# Designing a minibinder for a YbaB/EbfC family protein

The target is a YbaB/EbfC DNA-binding family protein from Glycomyces.

Target sequence: MDAVNGFPPDIEAFRFEPPDDYEEKLQQGYELLEFWPHDEMYENDKAVLDMTPSRAAIEAVNADLERAQELIREMQQARYRGQDEYGTSMVTMNFAGEMIGLEFSTDAVRMGNRELGEAIREAWQYAKEAQLEDTDRLNRIAGGMGGGVR

Starting binder sequence: MVLFLLVEFFSAASKAAEDGSDDSIDEAFEIYIKVKKKLREAGGYDGVVDFIDRYFPLFLFFRINNDDDDDDD

Computed backbone of the complex, before any changes:
């Protein structure tokens, strides 16, 4: 197995779950901050609170995360097959463009080395064309990610 | 491929969350910058750049810097 297939197993580890009282705790932070002088420390602490994301922004990131995970899983499971004109050889390729399978018909045993080599090259070319076409599709879908509530 | 870049980014974030060390956090930040650069060079992935720009601060906030005042050691 290559490193691309080693995606972390627990999607829950990447999600962000603000507690039910998230907004209340944020409001309490602002209230506590106003007990102190409005000095440089106050301004720094207020900036941190002001940068705190809304629940909607967090949920939008979680939704984009789920979509990214779905695309990555689809990529990892993708298989592309190609055959030569006579069906003598069949190449199987993964999303990374690696040949992971090579199969021959019984007729292959009667071919010379040059003929068999050309059959494999043709099968590989068709598998590669399918792989490139689906890569273009997945890249376009990925390019549409990032639409969310700000 | 953009999906490989995302796998690299999430793997670095996962490692930093597990280790919690300053070195692992610095490494995740370096990979975050590298991945953005490659996405910008490829073109057409501004939405993906925007996504990881929104994700990384949340990751820092919730996974790395999620110490509250009740958790003193």
């Amino acid at each position: 197995m290559d490193a691309v297939n080693g995606f972390p197993p627990d999607i829950e580890a990447f999600r962000f779950e603000p507690p039910d009282d998230y907004e209340e705790k944020l409001q309490q932070g602002y209230e506590l901050l106003e007990f102190w002088p409005h000095d440089e420390m106050y301004e720094n602490d207020k900036a941190v609170l002001d940068m705190t994301p809304s629940r909607a922004a967090i949920e939008a990131v979680n939704a984009d995360l789920e979509r990214a995970q779905e695309l990555i899983r689809e990529m990892q499971q993708a298989r592309y097959r190609g055959q030569d004109e006579y069906g003598t050889s069949m190449v199987t390729m993964n999303f990374a463009g690696e040949m992971i399978g090579l199969e021959f018909s019984t007729d292959a045993v009667r071919m010379g080395n040059r003929e068999l080599g050309e059959a494999i090259r043709e099968a590989w070319q068709y598998a590669k064309e399918a792989q490139l076409e689906d890569t273009d599709r997945l890249n376009r879908i990925a390019g549409g990610m990032g639409g969310g509530v700000r | 491929m953009v999906l490989f870049l995302l796998v690299e980014f999430f793997s670095a974030a996962s490692k930093a969350a597990e280790d919690g060390s300053d070195d692992s956090i610095d490494e995740a930040f370096e990979i975050y910058i590298k991945v953005k650069k490659k996405l910008r060079e490829a073109g057409g992935y501004d939405g993906v750049v925007d996504f990881i720009d929104r994700y990384f601060p949340l990751f820092l906030f919730f996974r790395i810097n999620n110490d509250d005042d009740d958790d003193d050691d």

Every structure and binding outcome described here is a computational prediction, not a measurement.

## Helix 3 and the area around target Phe16

Q: Is the interaction with the target likely to be reinforced by phenylalanine in place of the binder's Asp50 and leucine in place of its Phe62?

A: No, likely undermined, and severely. In the starting design, binder Phe62 rests against target Phe16 and Ile58, while Asp50 only grazes target Gly146. The new design has no reliable pose, so its contacts cannot explain the loss.

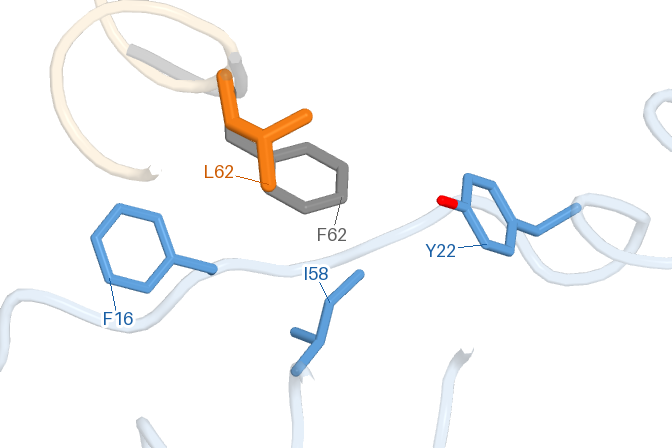
Leucine in place of binder Phe62, near target Phe16, Tyr22 and Ile58, with the old side chain gray, the new one orange and target residues blue. In every panel, a dashed line is a polar contact in that particular model; only those that persist from model to model count as bonds in the text.

Q: Rate histidine in place of the binder's Arg54, with tryptophan in place of its Phe59, as positive, negative or null for predicted affinity.

A: Negative, most likely, and by a wide margin. Binder Arg54 lies against target Val61 and forms a salt bridge with target Asp64. The shorter, mostly uncharged histidine loses the bridge and hardly reaches Val61. Tryptophan keeps the contact with target Phe16, making the lost bridge the more visible suspect.

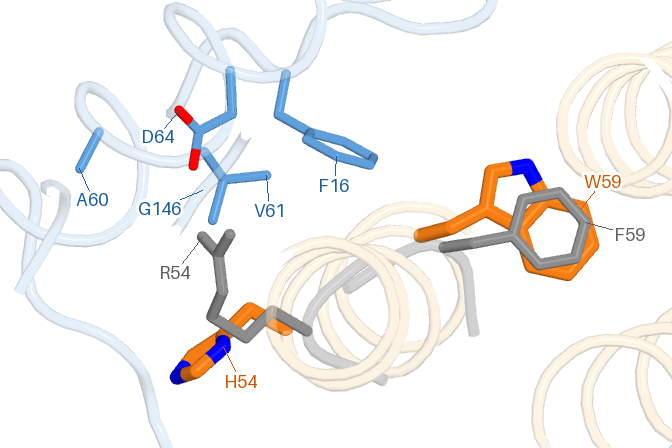
Histidine in place of binder Arg54 and tryptophan in place of Phe59, with target Phe16, Val61 and Asp64.

Q: Would the binder be expected to bind better or worse with asparagine in place of its Ser11 and glutamate in place of its Phe62?

A: Worse, apparently. Asparagine adds a hydrogen bond to the backbone of target Gly6, but glutamate gives up the packing on target Phe16 and Ile58. A carboxylate probably suits that nonpolar surface poorly.

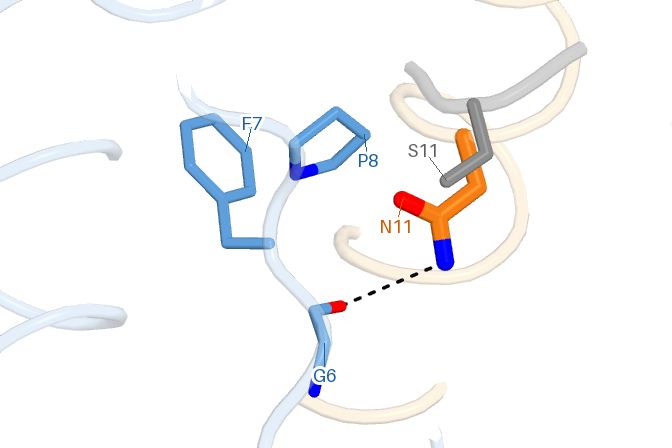
Asparagine in place of binder Ser11, with target Gly6, Phe7 and Pro8.

Q: Would alanine in place of the binder's Ser14 and tyrosine in place of its Leu58 leave it binding any differently from the running best?

A: Yes, far more weakly in the prediction. Binder Ser14 touches target Phe14, and Leu58 nestles among target Phe16, Pro53, Ile58 and Val61. Tyrosine may be too bulky for that hollow, but no dependable pose emerges to show it.

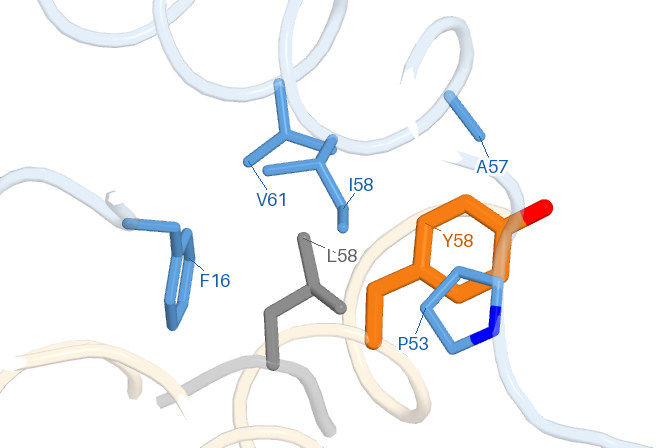
Tyrosine in place of binder Leu58, with target Phe16, Pro53, Ile58 and Val61.

Q: Up, down or flat: where does predicted binding go with asparagine in place of the binder's Gly47 and valine in place of its Leu58?

A: Down, sharply. Asparagine picks up target Gly147. Valine still meets target Phe16 and Pro53 but no longer reaches Ile58 or Val61, suggesting that it is too short to fill the hollow.

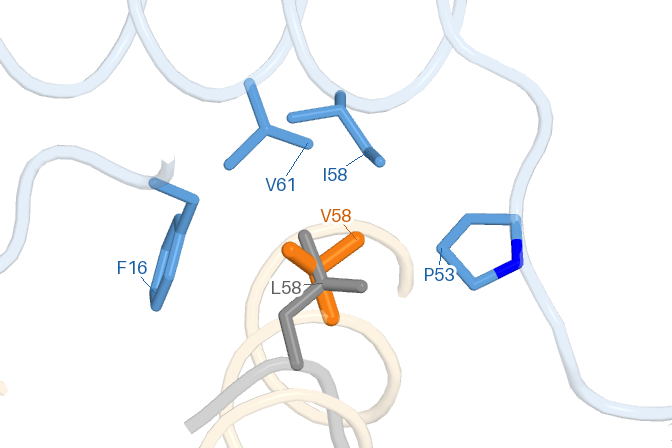
Valine in place of binder Leu58, with target Phe16, Pro53, Ile58 and Val61.

Q: Are methionine in place of the binder's Phe51 and lysine in place of its Leu58 likely to reinforce the interaction?

A: No, likely undermined badly. The ring of binder Phe51 lies on target Asp64 and Leu65, and lysine would bring a charge into the nonpolar site of Leu58. Either substitution could be costly, and the pose is too uncertain to tell.

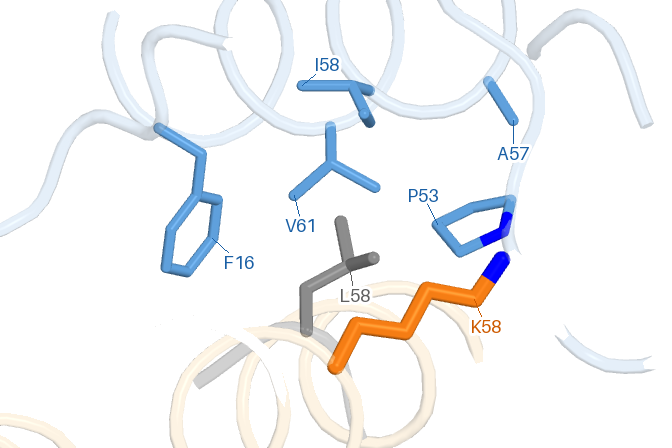
Lysine in place of binder Leu58, laid onto the earlier design's pose, with target Phe16, Pro53, Ile58 and Val61.

## Helix 1 and the flanks of helix 3

Q: Are tyrosine in place of the binder's Phe4 and phenylalanine in place of its Leu6 positive, negative or null for predicted affinity?

A: Negative, most likely. The new binder Phe6 packs against target Ala68, Leu71, Ile72 and Met145, where leucine made only glancing contact. Tyrosine, however, keeps target Phe95 while losing Met75 and Ala96. Its hydroxyl may fit that greasy patch poorly.

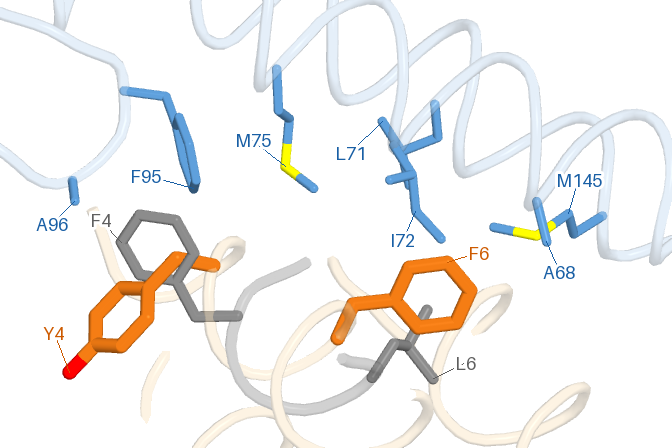
Tyrosine in place of binder Phe4 and phenylalanine in place of Leu6, with target Leu71, Ile72, Met75 and Phe95.

Q: Should the binder bind better or worse with tryptophan in place of its Tyr45 and leucine in place of its Arg63?

A: Much worse, the prediction says. Tryptophan, in a binder loop, keeps target Gly143 and adds Asn139. Leucine cannot make the hydrogen bonds that binder Arg63 offers to the backbone of target Ala13 and Arg15, and that loss may outweigh the extra packing.

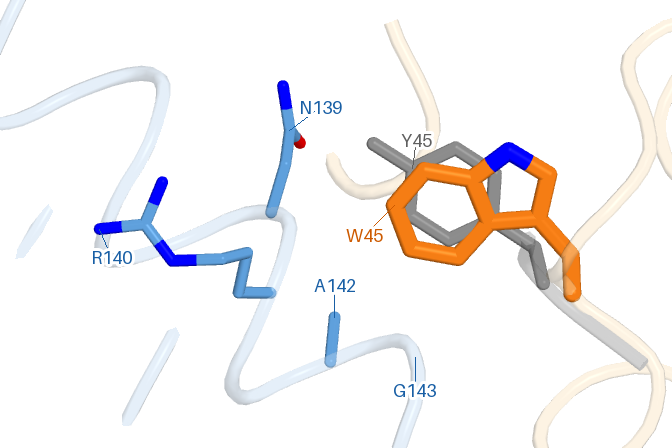
Tryptophan in place of binder Tyr45, with target Asn139 and Gly143.

Q: Would isoleucine in place of the binder's Phe10 and leucine in place of its Phe51 change predicted binding from that of the running best?

A: Yes, it becomes far weaker. Both binder rings lean on target Leu65, with Phe10 also touching target Phe14. Shrinking both may leave Leu65 poorly covered, though the design yields no trustworthy pose.

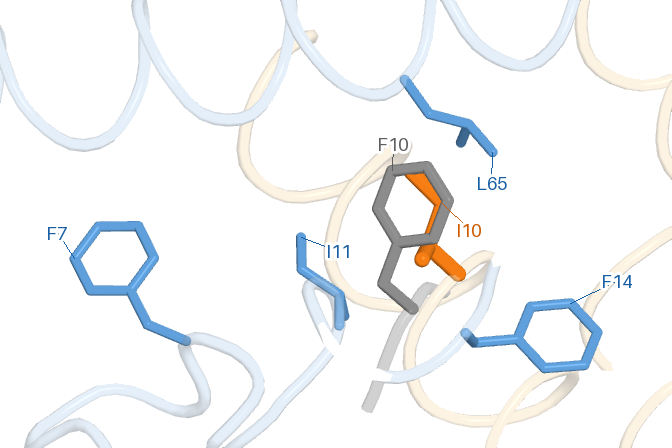
Isoleucine in place of binder Phe10, with target Ile11, Phe14 and Leu65.

## The surroundings of target Phe14

Q: Up, down or flat: how do leucine in place of the binder's Phe61 and histidine in place of its Phe62 affect predicted binding?

A: Up. Binder Phe61 only skims target Thr52, whereas leucine settles on target Phe16 and Pro53. Histidine sits against target Phe14, away from the Phe16 and Ile58 that its predecessor touched. Binder Ser14 also gains hydrogen bonds to the backbone of target Glu12 and Phe14. The pair seems to seat the binder better along this target loop, and both substitutions enter the running best.

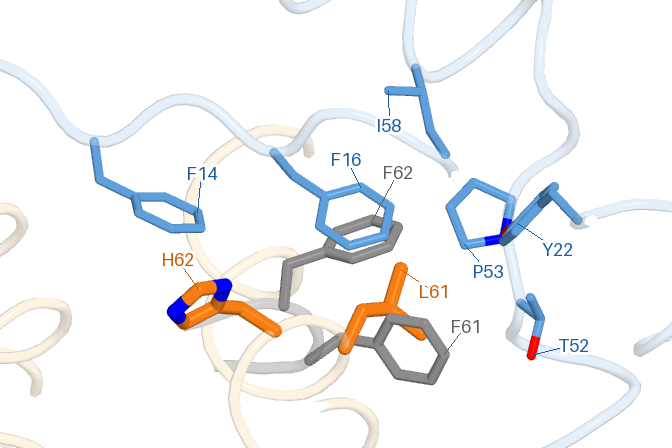
Leucine in place of binder Phe61 and histidine in place of Phe62, with target Phe14, Phe16 and Pro53.

Q: Is the interaction likely to be reinforced by alanine in place of the binder's Val48 and methionine in place of its Tyr55?

A: No, likely weakened a great deal. Binder Tyr55 hydrogen-bonds to the backbone of target Phe14 and packs against Phe14, Val61 and Leu65. Methionine loses the bond and makes only faint contacts. Binder Val48 is marginal in the running best, so the tyrosine is probably the greater loss.

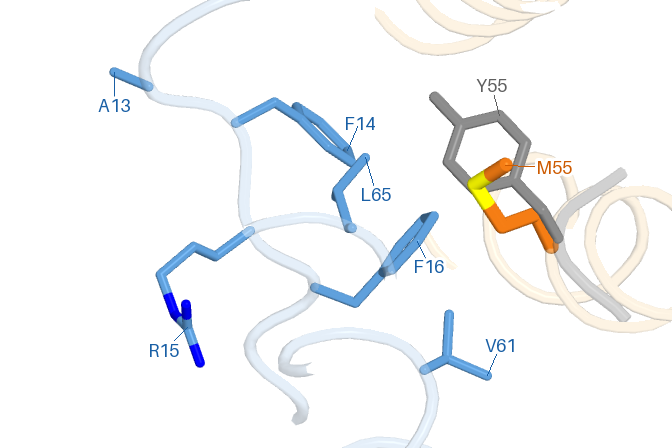
Methionine in place of binder Tyr55, with target Phe14, Phe16, Val61 and Leu65.

Q: Rate isoleucine in place of the binder's Met1, with methionine in place of its Phe59, as positive, negative or null for predicted affinity.

A: Strongly negative, most likely. In the running best, binder Met1 touches target Thr135 and Phe59 rests on target Phe14. Losing that ring pairing could matter, but without a settled pose the cause stays open.

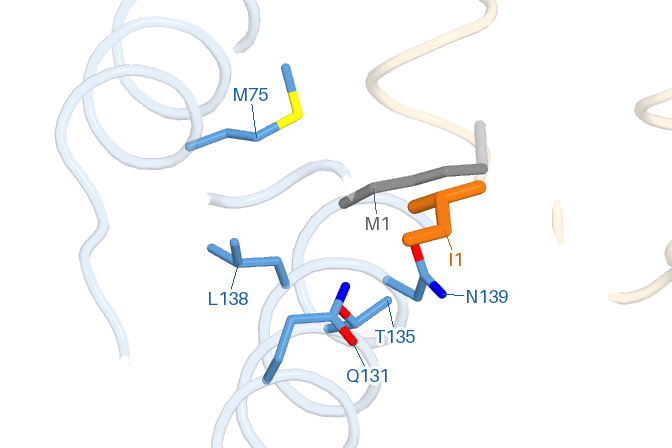
Isoleucine in place of binder Met1, with target Thr135, Leu138 and Asn139.

## Helix 1 and the edges of the interface

Q: Would predicted binding be better or worse with alanine in place of the binder's Val2 and methionine in place of its Phe4?

A: Far worse, apparently. Alanine keeps the hydrogen bond from the binder's backbone to target Asn139 but loses Ala142. Methionine holds target Phe95 but loses Met75. Both substitutions thin the nonpolar packing at the start of helix 1, which may explain the drop.

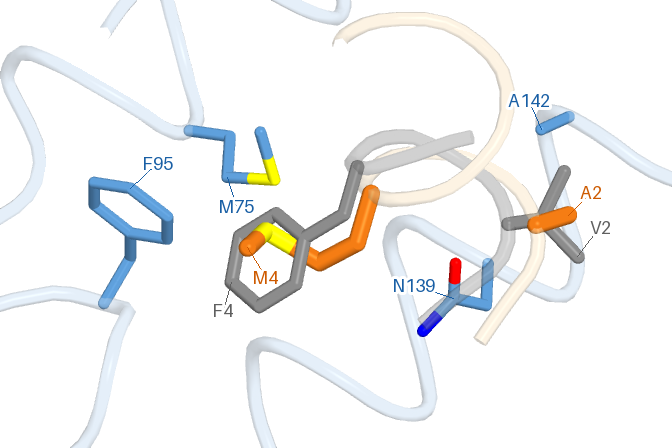
Alanine in place of binder Val2 and methionine in place of Phe4, with target Met75, Phe95, Asn139 and Ala142.

Q: Would isoleucine in place of the binder's Phe10 and arginine in place of its Ile64 leave it binding any differently from the running best?

A: Yes, more strongly in the prediction. Isoleucine keeps target Ala13 and Leu65 and trades Ala68 and Ile72 for Ile11. Arginine just brushes target Val48, where binder Ile64 had no lasting contact. Both substitutions are carried forward. The same isoleucine fared badly alongside leucine at binder position 51, so that leucine or the different background may have caused the earlier loss.

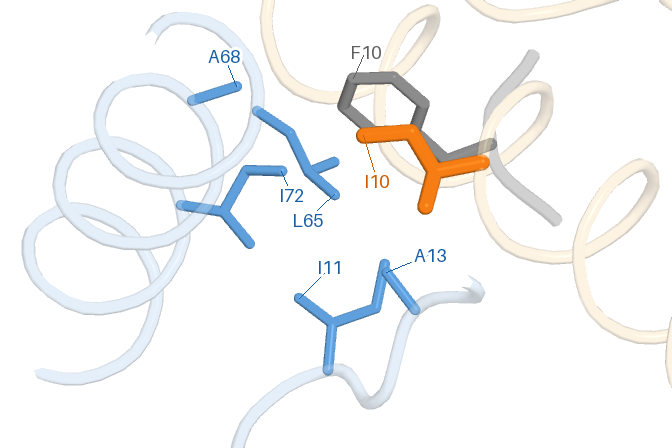
Isoleucine in place of binder Phe10, with target Ile11, Ala13, Leu65, Ala68 and Ile72.

Q: Up, down or flat: where does predicted binding go with valine in place of the binder's Leu3 and tyrosine in place of its Val7?

A: Up. Valine keeps target Leu71, Met75 and Leu138 and adds Ile72. Tyrosine retains target Ile11 and Ile72, extends to Pro8 and Pro9, and hydrogen-bonds to the Pro9 backbone. Aromatic rings pack well against prolines, so it may help secure this target loop. Both substitutions join the running best.

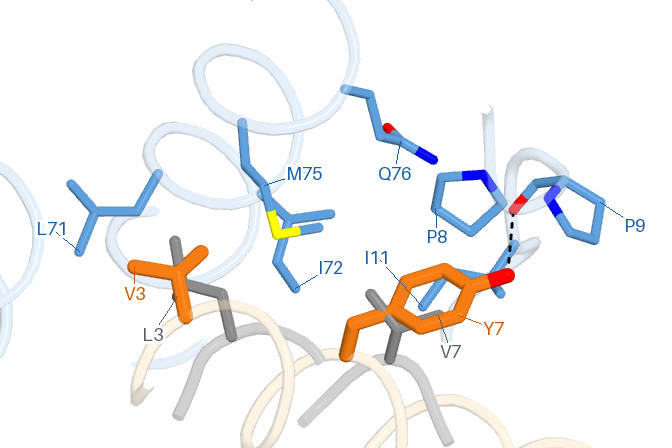
Valine in place of binder Leu3 and tyrosine in place of Val7, with target Pro8, Pro9, Ile72 and Met75.

Q: Are tryptophan in place of the binder's Ile10 and glutamate in place of its Tyr55 likely to reinforce the interaction?

A: No, likely undermined, and heavily. No credible pose is found. Tryptophan may crowd the space by target Ile11 and Leu65, while glutamate removes the ring covering target Phe14, Val61 and Leu65.

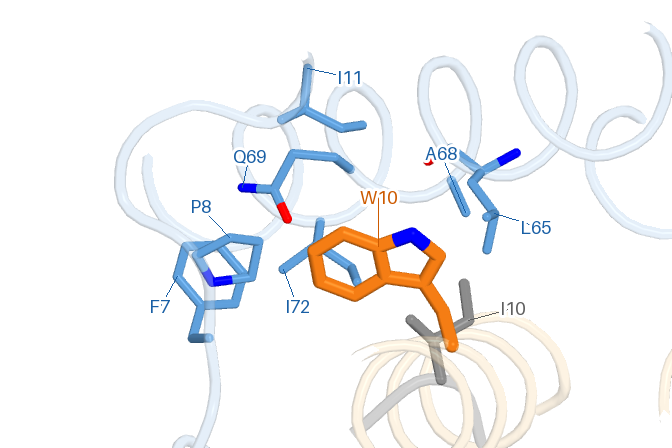
Tryptophan in place of binder Ile10, with target Ile11, Leu65, Ala68 and Ile72.

Q: Are arginine in place of the binder's Phe4 and leucine in place of its Ile10 positive, negative or null for predicted affinity?

A: Negative, most likely. Arginine still lies along target Met75 and Phe95 and adds Ala96, but loses Pro8. Leucine loses target Ile11, and binder Tyr7 lets go of target Pro8 and the Pro9 backbone. A looser hold on this loop is a plausible cause.

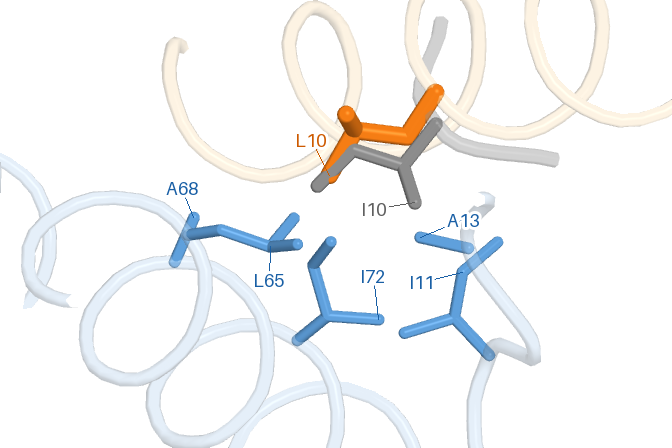
Leucine in place of binder Ile10, with target Ile11, Ala13 and Leu65.

Q: Would the binder be expected to bind better or worse with isoleucine in place of its Ser11 and phenylalanine in place of its Ala17?

A: Worse, apparently. The larger side chains meet the same partners as before, target Ile11 and Phe14 respectively. Meanwhile binder Tyr7 loses target Pro8 and its hydrogen bond to Pro9, and binder Met1 loses target Phe95. The added bulk may displace neighboring contacts.

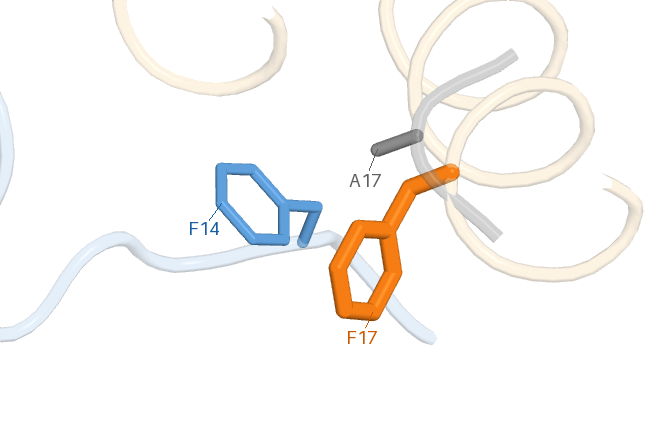
Phenylalanine in place of binder Ala17, with target Phe14.

Q: Would glutamine in place of the binder's Met1 and valine in place of its Arg64 leave it binding any differently from the running best?

A: No, essentially no differently in the prediction. Glutamine exchanges packing on target Phe95 for a hydrogen bond to its backbone, and valine drops a faint contact with target Val48. Both positions seem tolerant, and the running best is unchanged.

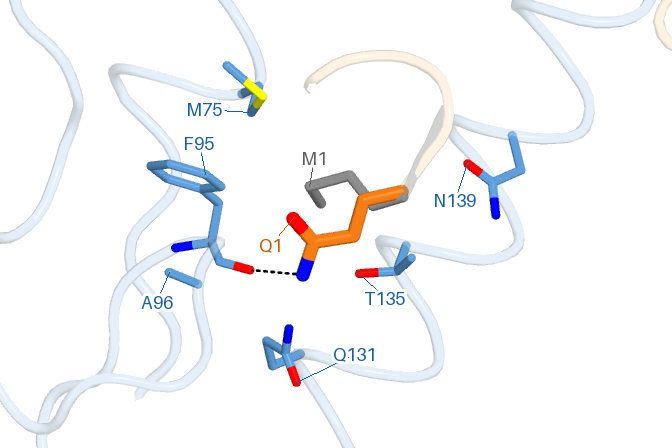
Glutamine in place of binder Met1, with target Met75, Phe95 and Ala96.

## What this target wants from a binder

The best design overall is the one that introduces Val3 and Tyr7 into a binder already carrying Ile10, Leu61, His62 and Arg64. It is predicted to bind far better than the starting design, with a confidently modelled interface.

Final binder sequence: MVVFLLYEFISAASKAAEDGSDDSIDEAFEIYIKVKKKLREAGGYDGVVDFIDRYFPLFLLHRRNNDDDDDDD

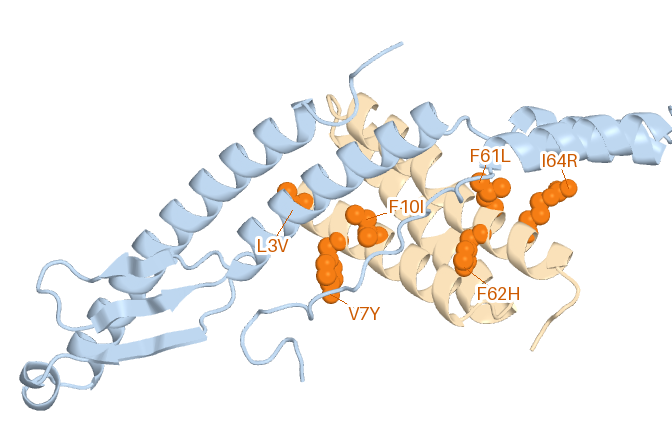
The whole final complex, with the target pale blue, the binder pale orange and the side chains that differ from the start as orange spheres.

Because substitutions come in pairs, preferences at single positions are inferences. On binder helix 1, the predictions favor compact, branched side chains at positions 2, 3 and 10, and phenylalanine at position 4 against target Met75 and Phe95. They favor tyrosine at 7 to engage target Pro8 and Pro9, with small residues at 11, 14 and 17.

On binder helix 3, they favor Phe51 and Tyr55 over target Val61 and Leu65, with the tyrosine also bonding to the backbone of target Phe14. Arg54 supplies the salt bridge to target Asp64. Leucines at binder positions 58 and 61 suit target Phe16, while binder Phe59 and His62 set rings against target Phe14.

The predictions argue against resizing or charging binder Leu58, replacing Phe4, Phe51 or Tyr55, and giving up Arg54 or Arg63. They also discourage extra bulk that gains one contact while disturbing the hold on the target loop from Pro8 to Phe16.